# Fitting a nanobody to aminodeoxychorismate/anthranilate synthase component 2

This site on bacterial aminodeoxychorismate/anthranilate synthase component 2 posed a mixed chemical problem: its helices and loops placed small nonpolar patches among charged side chains. A binder had to cover the patches without leaving polar groups buried and unpaired. No binding was measured; every structure and effect here is a prediction.

Target: MILVLDNYDSFVHNLARYVRLAGYETQVVRSDAIDADGVAALSPEALVLSPGPGTPANAGCCVELVRQFSDTLPILGVCLGHQAIVEAFGGRVVRTAEPLHGRTSLIRHDCGKLFAGAPSPLTVCRYHSLIAEAETLPDCLRATAWTDDGVVMAVEHRSRPIFGVQFHPEAILTEAGQLLIRNFCGAIREE

Starting nanobody: QVQLVESGGGLVQAGGSLRLSCAASGFTISRRAMWWYRQAPGKEREWVAAINRTGDNTWYADSVKGRFTISRDNAKNTVYLQMNSLKPEDTAVYYCNVPIWRRGRFARRYWGQGTQVTVSA

Backbone model:
Amino acid sequence: MILVLDNYDSFVHNLARYVRLAGYETQVVRSDAIDADGVAALSPEALVLSPGPGTPANAGCCVELVRQFSDTLPILGVCLGHQAIVEAFGGRVVRTAEPLHGRTSLIRHDCGKLFAGAPSPLTVCRYHSLIAEAETLPDCLRATAWTDDGVVMAVEHRSRPIFGVQFHPEAILTEAGQLLIRNFCGAIREE
Amino acid sequence: QVQLVESGGGLVQAGGSLRLSCAASGFTISRRAMWWYRQAPGKEREWVAAINRTGDNTWYADSVKGRFTISRDNAKNTVYLQMNSLKPEDTAVYYCNVPIWRRGRFARRYWGQGTQVTVSA
Repeated sequence: MILVLDNYDSFVHNLARYVRLAGYETQVVRSDAIDADGVAALSPEALVLSPGPGTPANAGCCVELVRQFSDTLPILGVCLGHQAIVEAFGGRVVRTAEPLHGRTSLIRHDCGKLFAGAPSPLTVCRYHSLIAEAETLPDCLRATAWTDDGVVMAVEHRSRPIFGVQFHPEAILTEAGQLLIRNFCGAIREE
Repeated sequence: QVQLVESGGGLVQAGGSLRLSCAASGFTISRRAMWWYRQAPGKEREWVAAINRTGDNTWYADSVKGRFTISRDNAKNTVYLQMNSLKPEDTAVYYCNVPIWRRGRFARRYWGQGTQVTVSA
């Protein structure tokens, strides 16, 4: 079972559906209705942190859950969840000059792990006013995707199966979104 | 083969203490989070405590918080549950558990056979 933490996202159930299509049962729980002991009680195979409104400080327990479970569970953060990962490891999340609401961008990526088999450049759907600050990205995270103007669009932890994407793999306009979720689910294996 | 063997259960009076052990074989616990569960007669199995692979994060059910302590000794491939201030409600079979992810999409949970803890009034 993969635990999907819902940050009041209108499309969280489509994100959960992509996880189920990858062959995992899902449980969707509001991020402000659970704590670290509650997550341990559910004994999930991985965490998925949903998009949502606001800043990572408003993402319920997501920042603390990343801190407590980063050496225990695989984690995927989407949009707000990606930003929560960046903050949990000591990076900064800042405003972009131009908010994006349902627009697409081309990103270049590293063609590895999360992006294995995905085209580069890749068309992705974006719904955000906040981005990870590239200059303060912590040493334990590396950027794995970028826009042409240098906005960090994905991160990966250097030694743990922890991934963040600023874009929306669950959106119809995102190319290869199901493949990216399937690749995350493949990274859950430890043999 | 992956095996978990619990020990240290027994009969104890309310207010007493017991230390449970879970010895693992067929894998190393140093790469794994570990869980304790219990099952009282006629009840469903319930979660008690968990510990991350290094031991610097621990988690507890509300019913045992402040009384039980989970710990690990990776060199001995063993997890412990120190149970203090025991209550009759703590009477159960105690199980340790580990999820091990295999090739493919599904983790497999491995369970021990359990150790009986009986707390008399």

Both chains are numbered sequentially, without an antibody numbering scheme. All changes were in the binder.

## N to Y at position 57, W to R at position 101

N57 in CDR2 lay against target Q68 and hydrogen-bonded to its backbone; W101 in CDR3 contacted target E45, I188 and R189. Together, the changes appeared to improve predicted binding greatly, and both were kept. Y57 covered target R67 and Q68, while R101 hydrogen-bonded to the E45 backbone and rested on P74 and I188. Either the broad ring or a cation near acidic E45 may have helped.

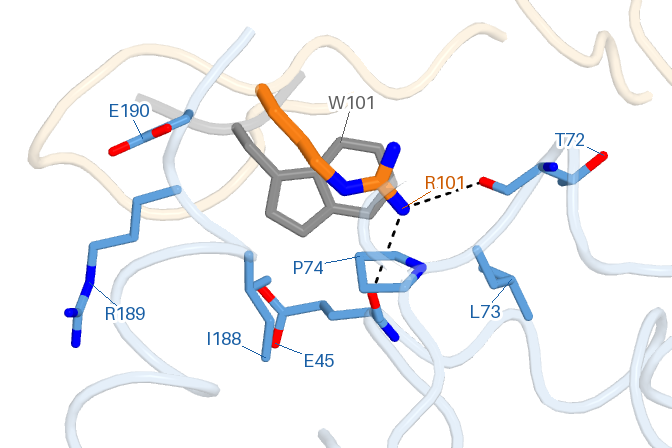
W to R at position 101 near target E45, P74 and I188, with the old side chain gray, the new orange and the target blue. These views use one predicted model apiece and draw its polar contacts as dashes; the discussion ignores those that don't recur across predictions.

## R to W at positions 101 and 103

R101 held the target's E45 backbone; R103 only grazed target R189 and E190. In this binder, the pair reduced predicted binding. W101 reached target Y24, I188, R189 and E191, hydrogen-bonding to the I188 backbone, while W103 found no lasting partner. The extra bulk apparently did not compensate for the lost arginines.

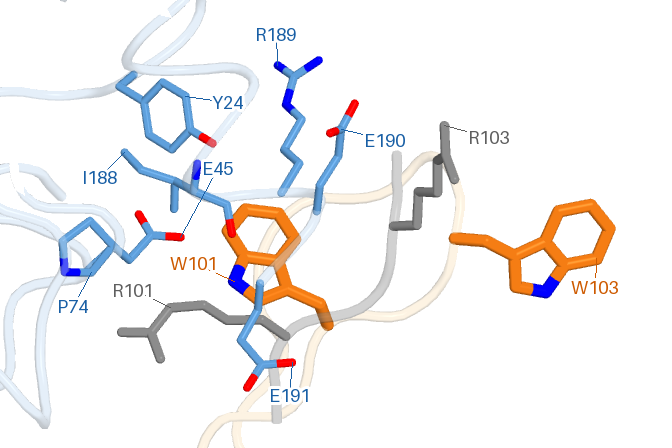
R to W at positions 101 and 103, with target Y24, E45, I188 and R189.

## W to F at position 59, R to N at position 109

W59 in CDR2 covered target A36, D37, A40, Q68 and F69 and hydrogen-bonded to Q68; R109 in CDR3 hydrogen-bonded to target S43. This variant's modelled binding was far weaker than that of the best design so far. No reliable placement emerged. Phenylalanine lacks the indole's donor and asparagine lacks arginine's reach, so either could be responsible.

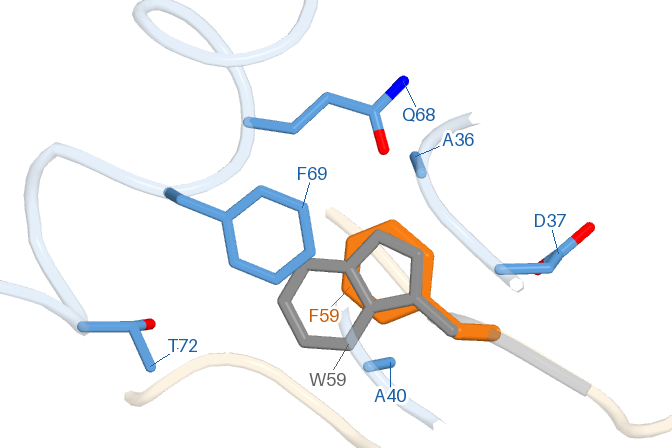
W to F at position 59, overlaid on the earlier pose near target A40, Q68 and F69.

## Y to E at position 57, R to H at position 109

Y57 lay on target R67 and Q68, and R109 bonded to target S43. Predicted binding was likely much worse, with the complex left uncertain. Glutamate may have been repelled by nearby target D71, or histidine may have fallen short of S43.

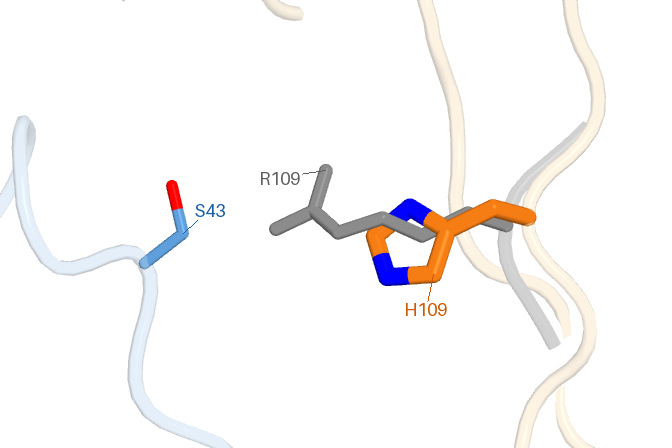
R to H at position 109, overlaid on the earlier pose beside target S43.

## Y to V at position 57, W to V at position 59

Both rings rested on the target's helices, sharing Q68. Replacing them appeared to impair modelled binding severely. No dependable pose was found, plausibly because two valines covered too little surface.

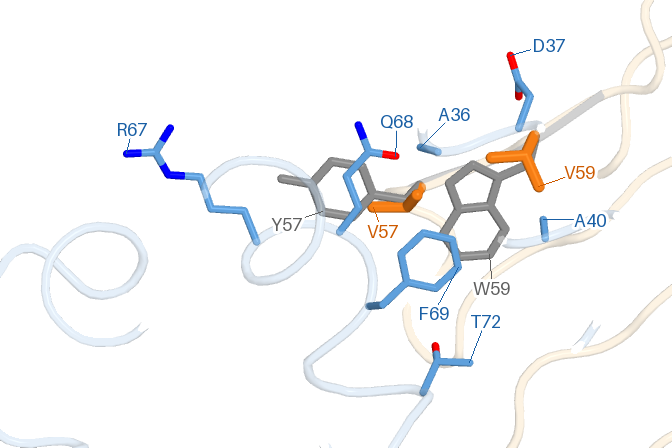
Y to V at position 57 and W to V at position 59, overlaid on the earlier pose near target A40, R67 and Q68.

## R to N at position 32, G to S at position 104

R32 in CDR1 formed a salt bridge with target E191, and G104 in CDR3 brushed target R189. These changes reduced predicted binding. N32 had no stable contact and S104 remained peripheral, making the lost charge pair the likelier cause.

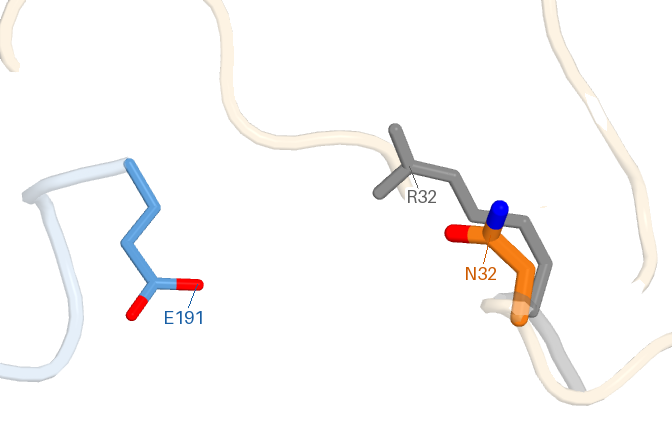
R to N at position 32, with target E191.

## W to T at position 35, F to Y at position 106

W35 hydrogen-bonded to target S43 and the A40 backbone; F106 in CDR3 leaned on target Y24. Computed binding was far weaker than for the best design so far. The binder had no convincing placement. Threonine probably could not span the indole's distance, though the added hydroxyl at 106 might also have interfered.

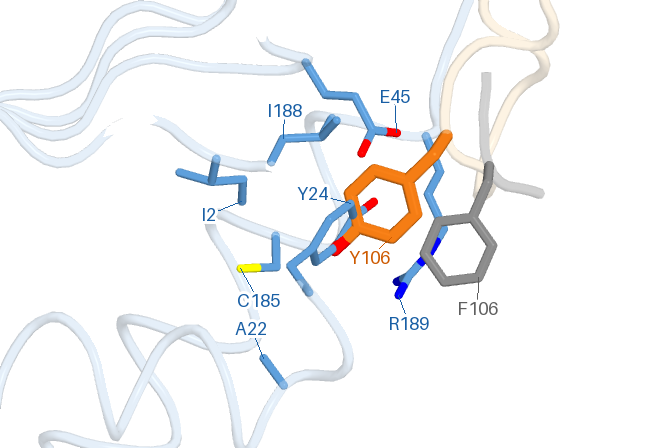
F to Y at position 106, overlaid on the earlier pose near target Y24, E45 and I188.

## G to S at position 104, R to E at position 109

G104 skimmed target R189, while R109 bonded to target S43. The expected binding was much worse, and no trustworthy pose emerged. S104 had earlier left a pose intact, so suspicion fell on reversing the charge at 109 near target E45.

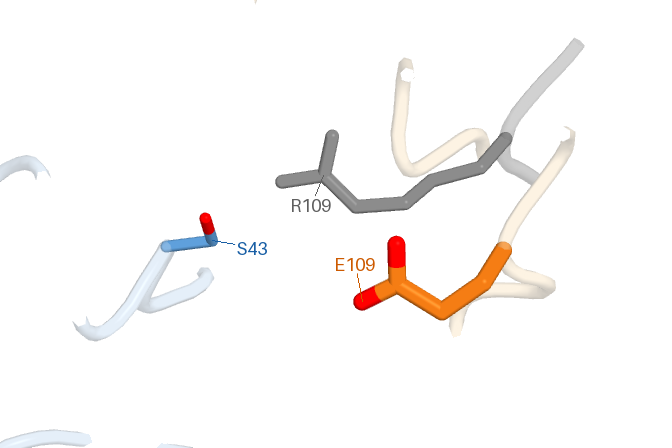
R to E at position 109, with target S43.

## A to S at position 33, R to F at position 101

A33 in CDR1 sat against target T72; R101 engaged target E45, P74 and I188. The pair appeared to impair predicted binding greatly. The binder shifted, both new residues made only glancing contacts, W35 lost its hydrogen bonds and W59 left target D37. A hydroxyl in a snug spot, or the missing donor at 101, could have dislodged it.

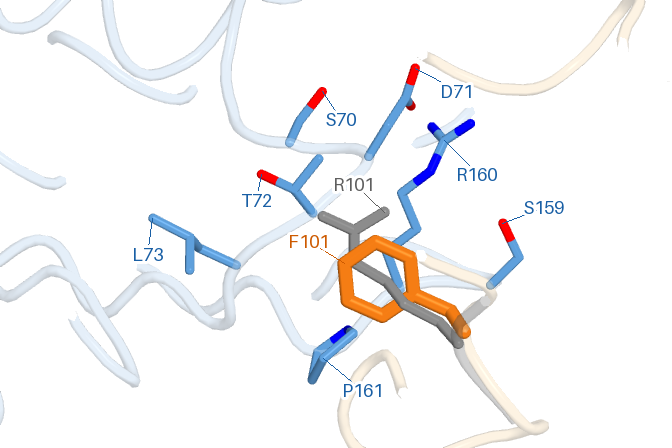
R to F at position 101, with the old binder overlaid on the new pose near target T72, R160 and P161.

## R to P at position 53, R to M at position 103

R53 in CDR2 touched target D71 but lay near positively charged R160; R103 grazed target R189 and E190. The changes boosted predicted binding and were carried forward. P53 kept the D71 contact, while M103 merely brushed R189. Relief of charge repulsion was a plausible reason.

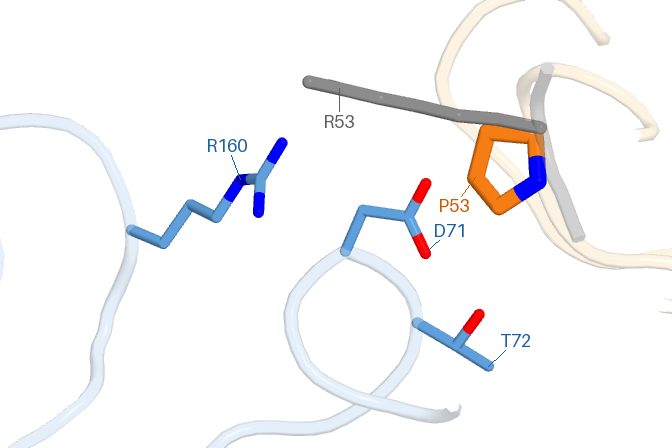
R to P at position 53, with target D71, T72 and R160.

## R to N at positions 101 and 109

R101 now hydrogen-bonded to the target backbone at E45 and I188, and R109 at S43. Modelled binding was far weaker than that of the best design so far. The pose became uncertain, perhaps because short, neutral amides could not reach those groups.

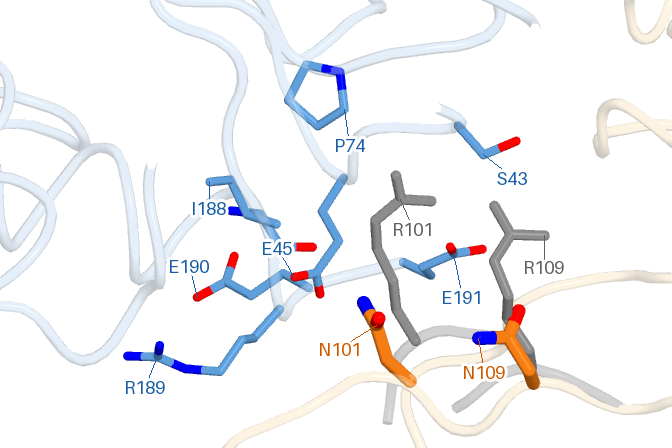
R to N at positions 101 and 109, overlaid on the earlier pose near target S43, E45 and I188.

## Y to L at position 57, G to W at position 104

Y57 spanned target R67 and Q68; G104 hardly met target R189. Predicted binding was likely worse. L57 retained only Q68, and W104 gained no firm contact. Reduced coverage may explain this, as may lost glycine flexibility.

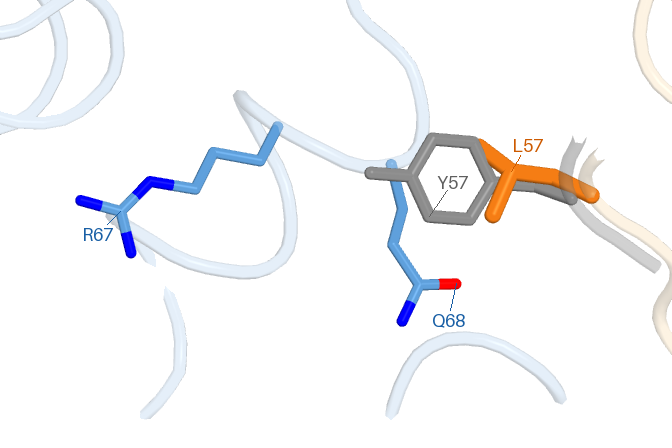
Y to L at position 57, with target R67 and Q68.

## P to L at position 99, M to R at position 103

P99 in CDR3 had no consistent target contact, and M103 grazed target R189. The changes appeared to improve predicted binding, and both were retained. L99 settled against target E45, while the restored R103 touched nothing steadily. Leucine's added surface seemed the likelier contributor.

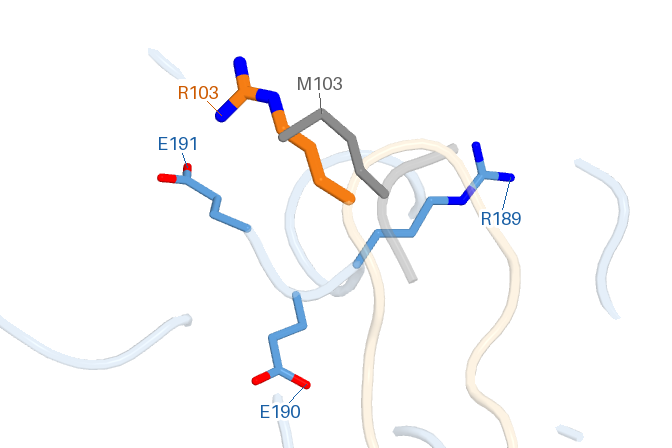
M to R at position 103, with target R189, E190 and E191.

## L to F at position 99, I to L at position 100

L99 contacted target E45; I100 had no regular partner. This pair sharply reduced computed binding. The binder moved, neither new residue engaged the target, and N52 lost its packing against target D71. The ring may have fitted poorly, or altered branching at 100 may have reshaped the loop.

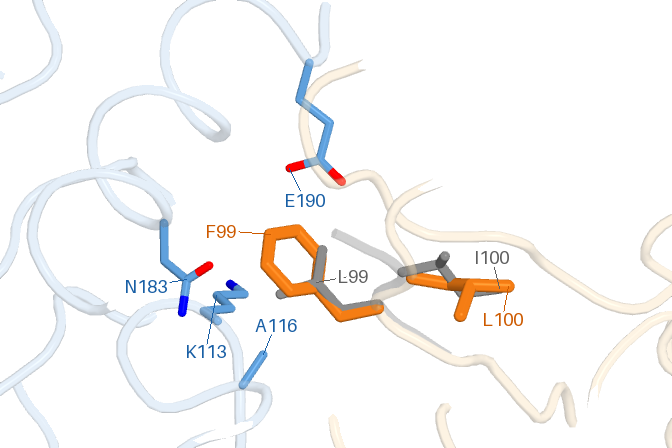
L to F at position 99 and I to L at position 100, with the old binder overlaid on the new pose near target K113, A116 and N183.

## N to V at position 52, A to I at position 107

N52 in CDR2 hydrogen-bonded to target D71; A107 in CDR3 lightly touched target E45. Predicted binding was far weaker than for the best design so far, with no credible pose. Valine could not satisfy the carboxylate, and isoleucine may have crowded E45.

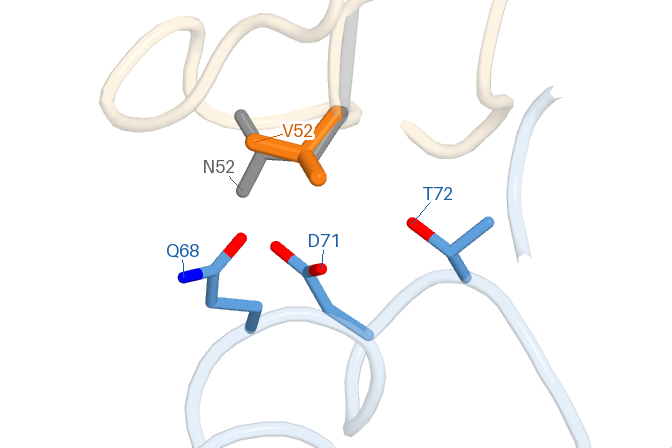
N to V at position 52, overlaid on the earlier pose near target Q68, D71 and T72.

## What the predictions favor

The best design overall differed from the start by P53, Y57, L99 and R101. It was predicted to bind far better, with a confidently modelled interface.

Final nanobody: QVQLVESGGGLVQAGGSLRLSCAASGFTISRRAMWWYRQAPGKEREWVAAINPTGDYTWYADSVKGRFTISRDNAKNTVYLQMNSLKPEDTAVYYCNVLIRRRGRFARRYWGQGTQVTVSA

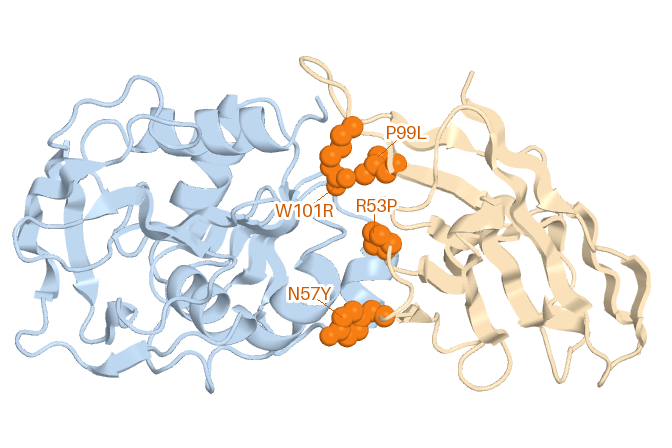
The final complex, with the target pale blue, the binder pale orange and changed side chains as orange spheres.

Because changes came in pairs, single-position preferences are inferences. The predictions favor broad aromatics over the target's helices: binder W47 and W59 around D37 and A40, and Y57 on R67 and Q68. They favor hydrogen-bonding partners for target S43 (binder W35 and Y37) and D71 (binder N52), and a cation for D37 (binder K65). Small A33 suited target T72, and uncharged P53 suited the neighborhood of target R160.

In CDR3, they favor leucine at 99 against target E45, arginine at 101 reaching that residue's backbone, and F106 on target G23 and Y24. Arginines at 32 and 109 seem worth keeping, although neither was among the final design's main contacts. The predictions discourage shrinking the aromatics, removing hydrogen-bond donors, placing like charges together, and adding bulk at 103 or 104, where it found little to touch.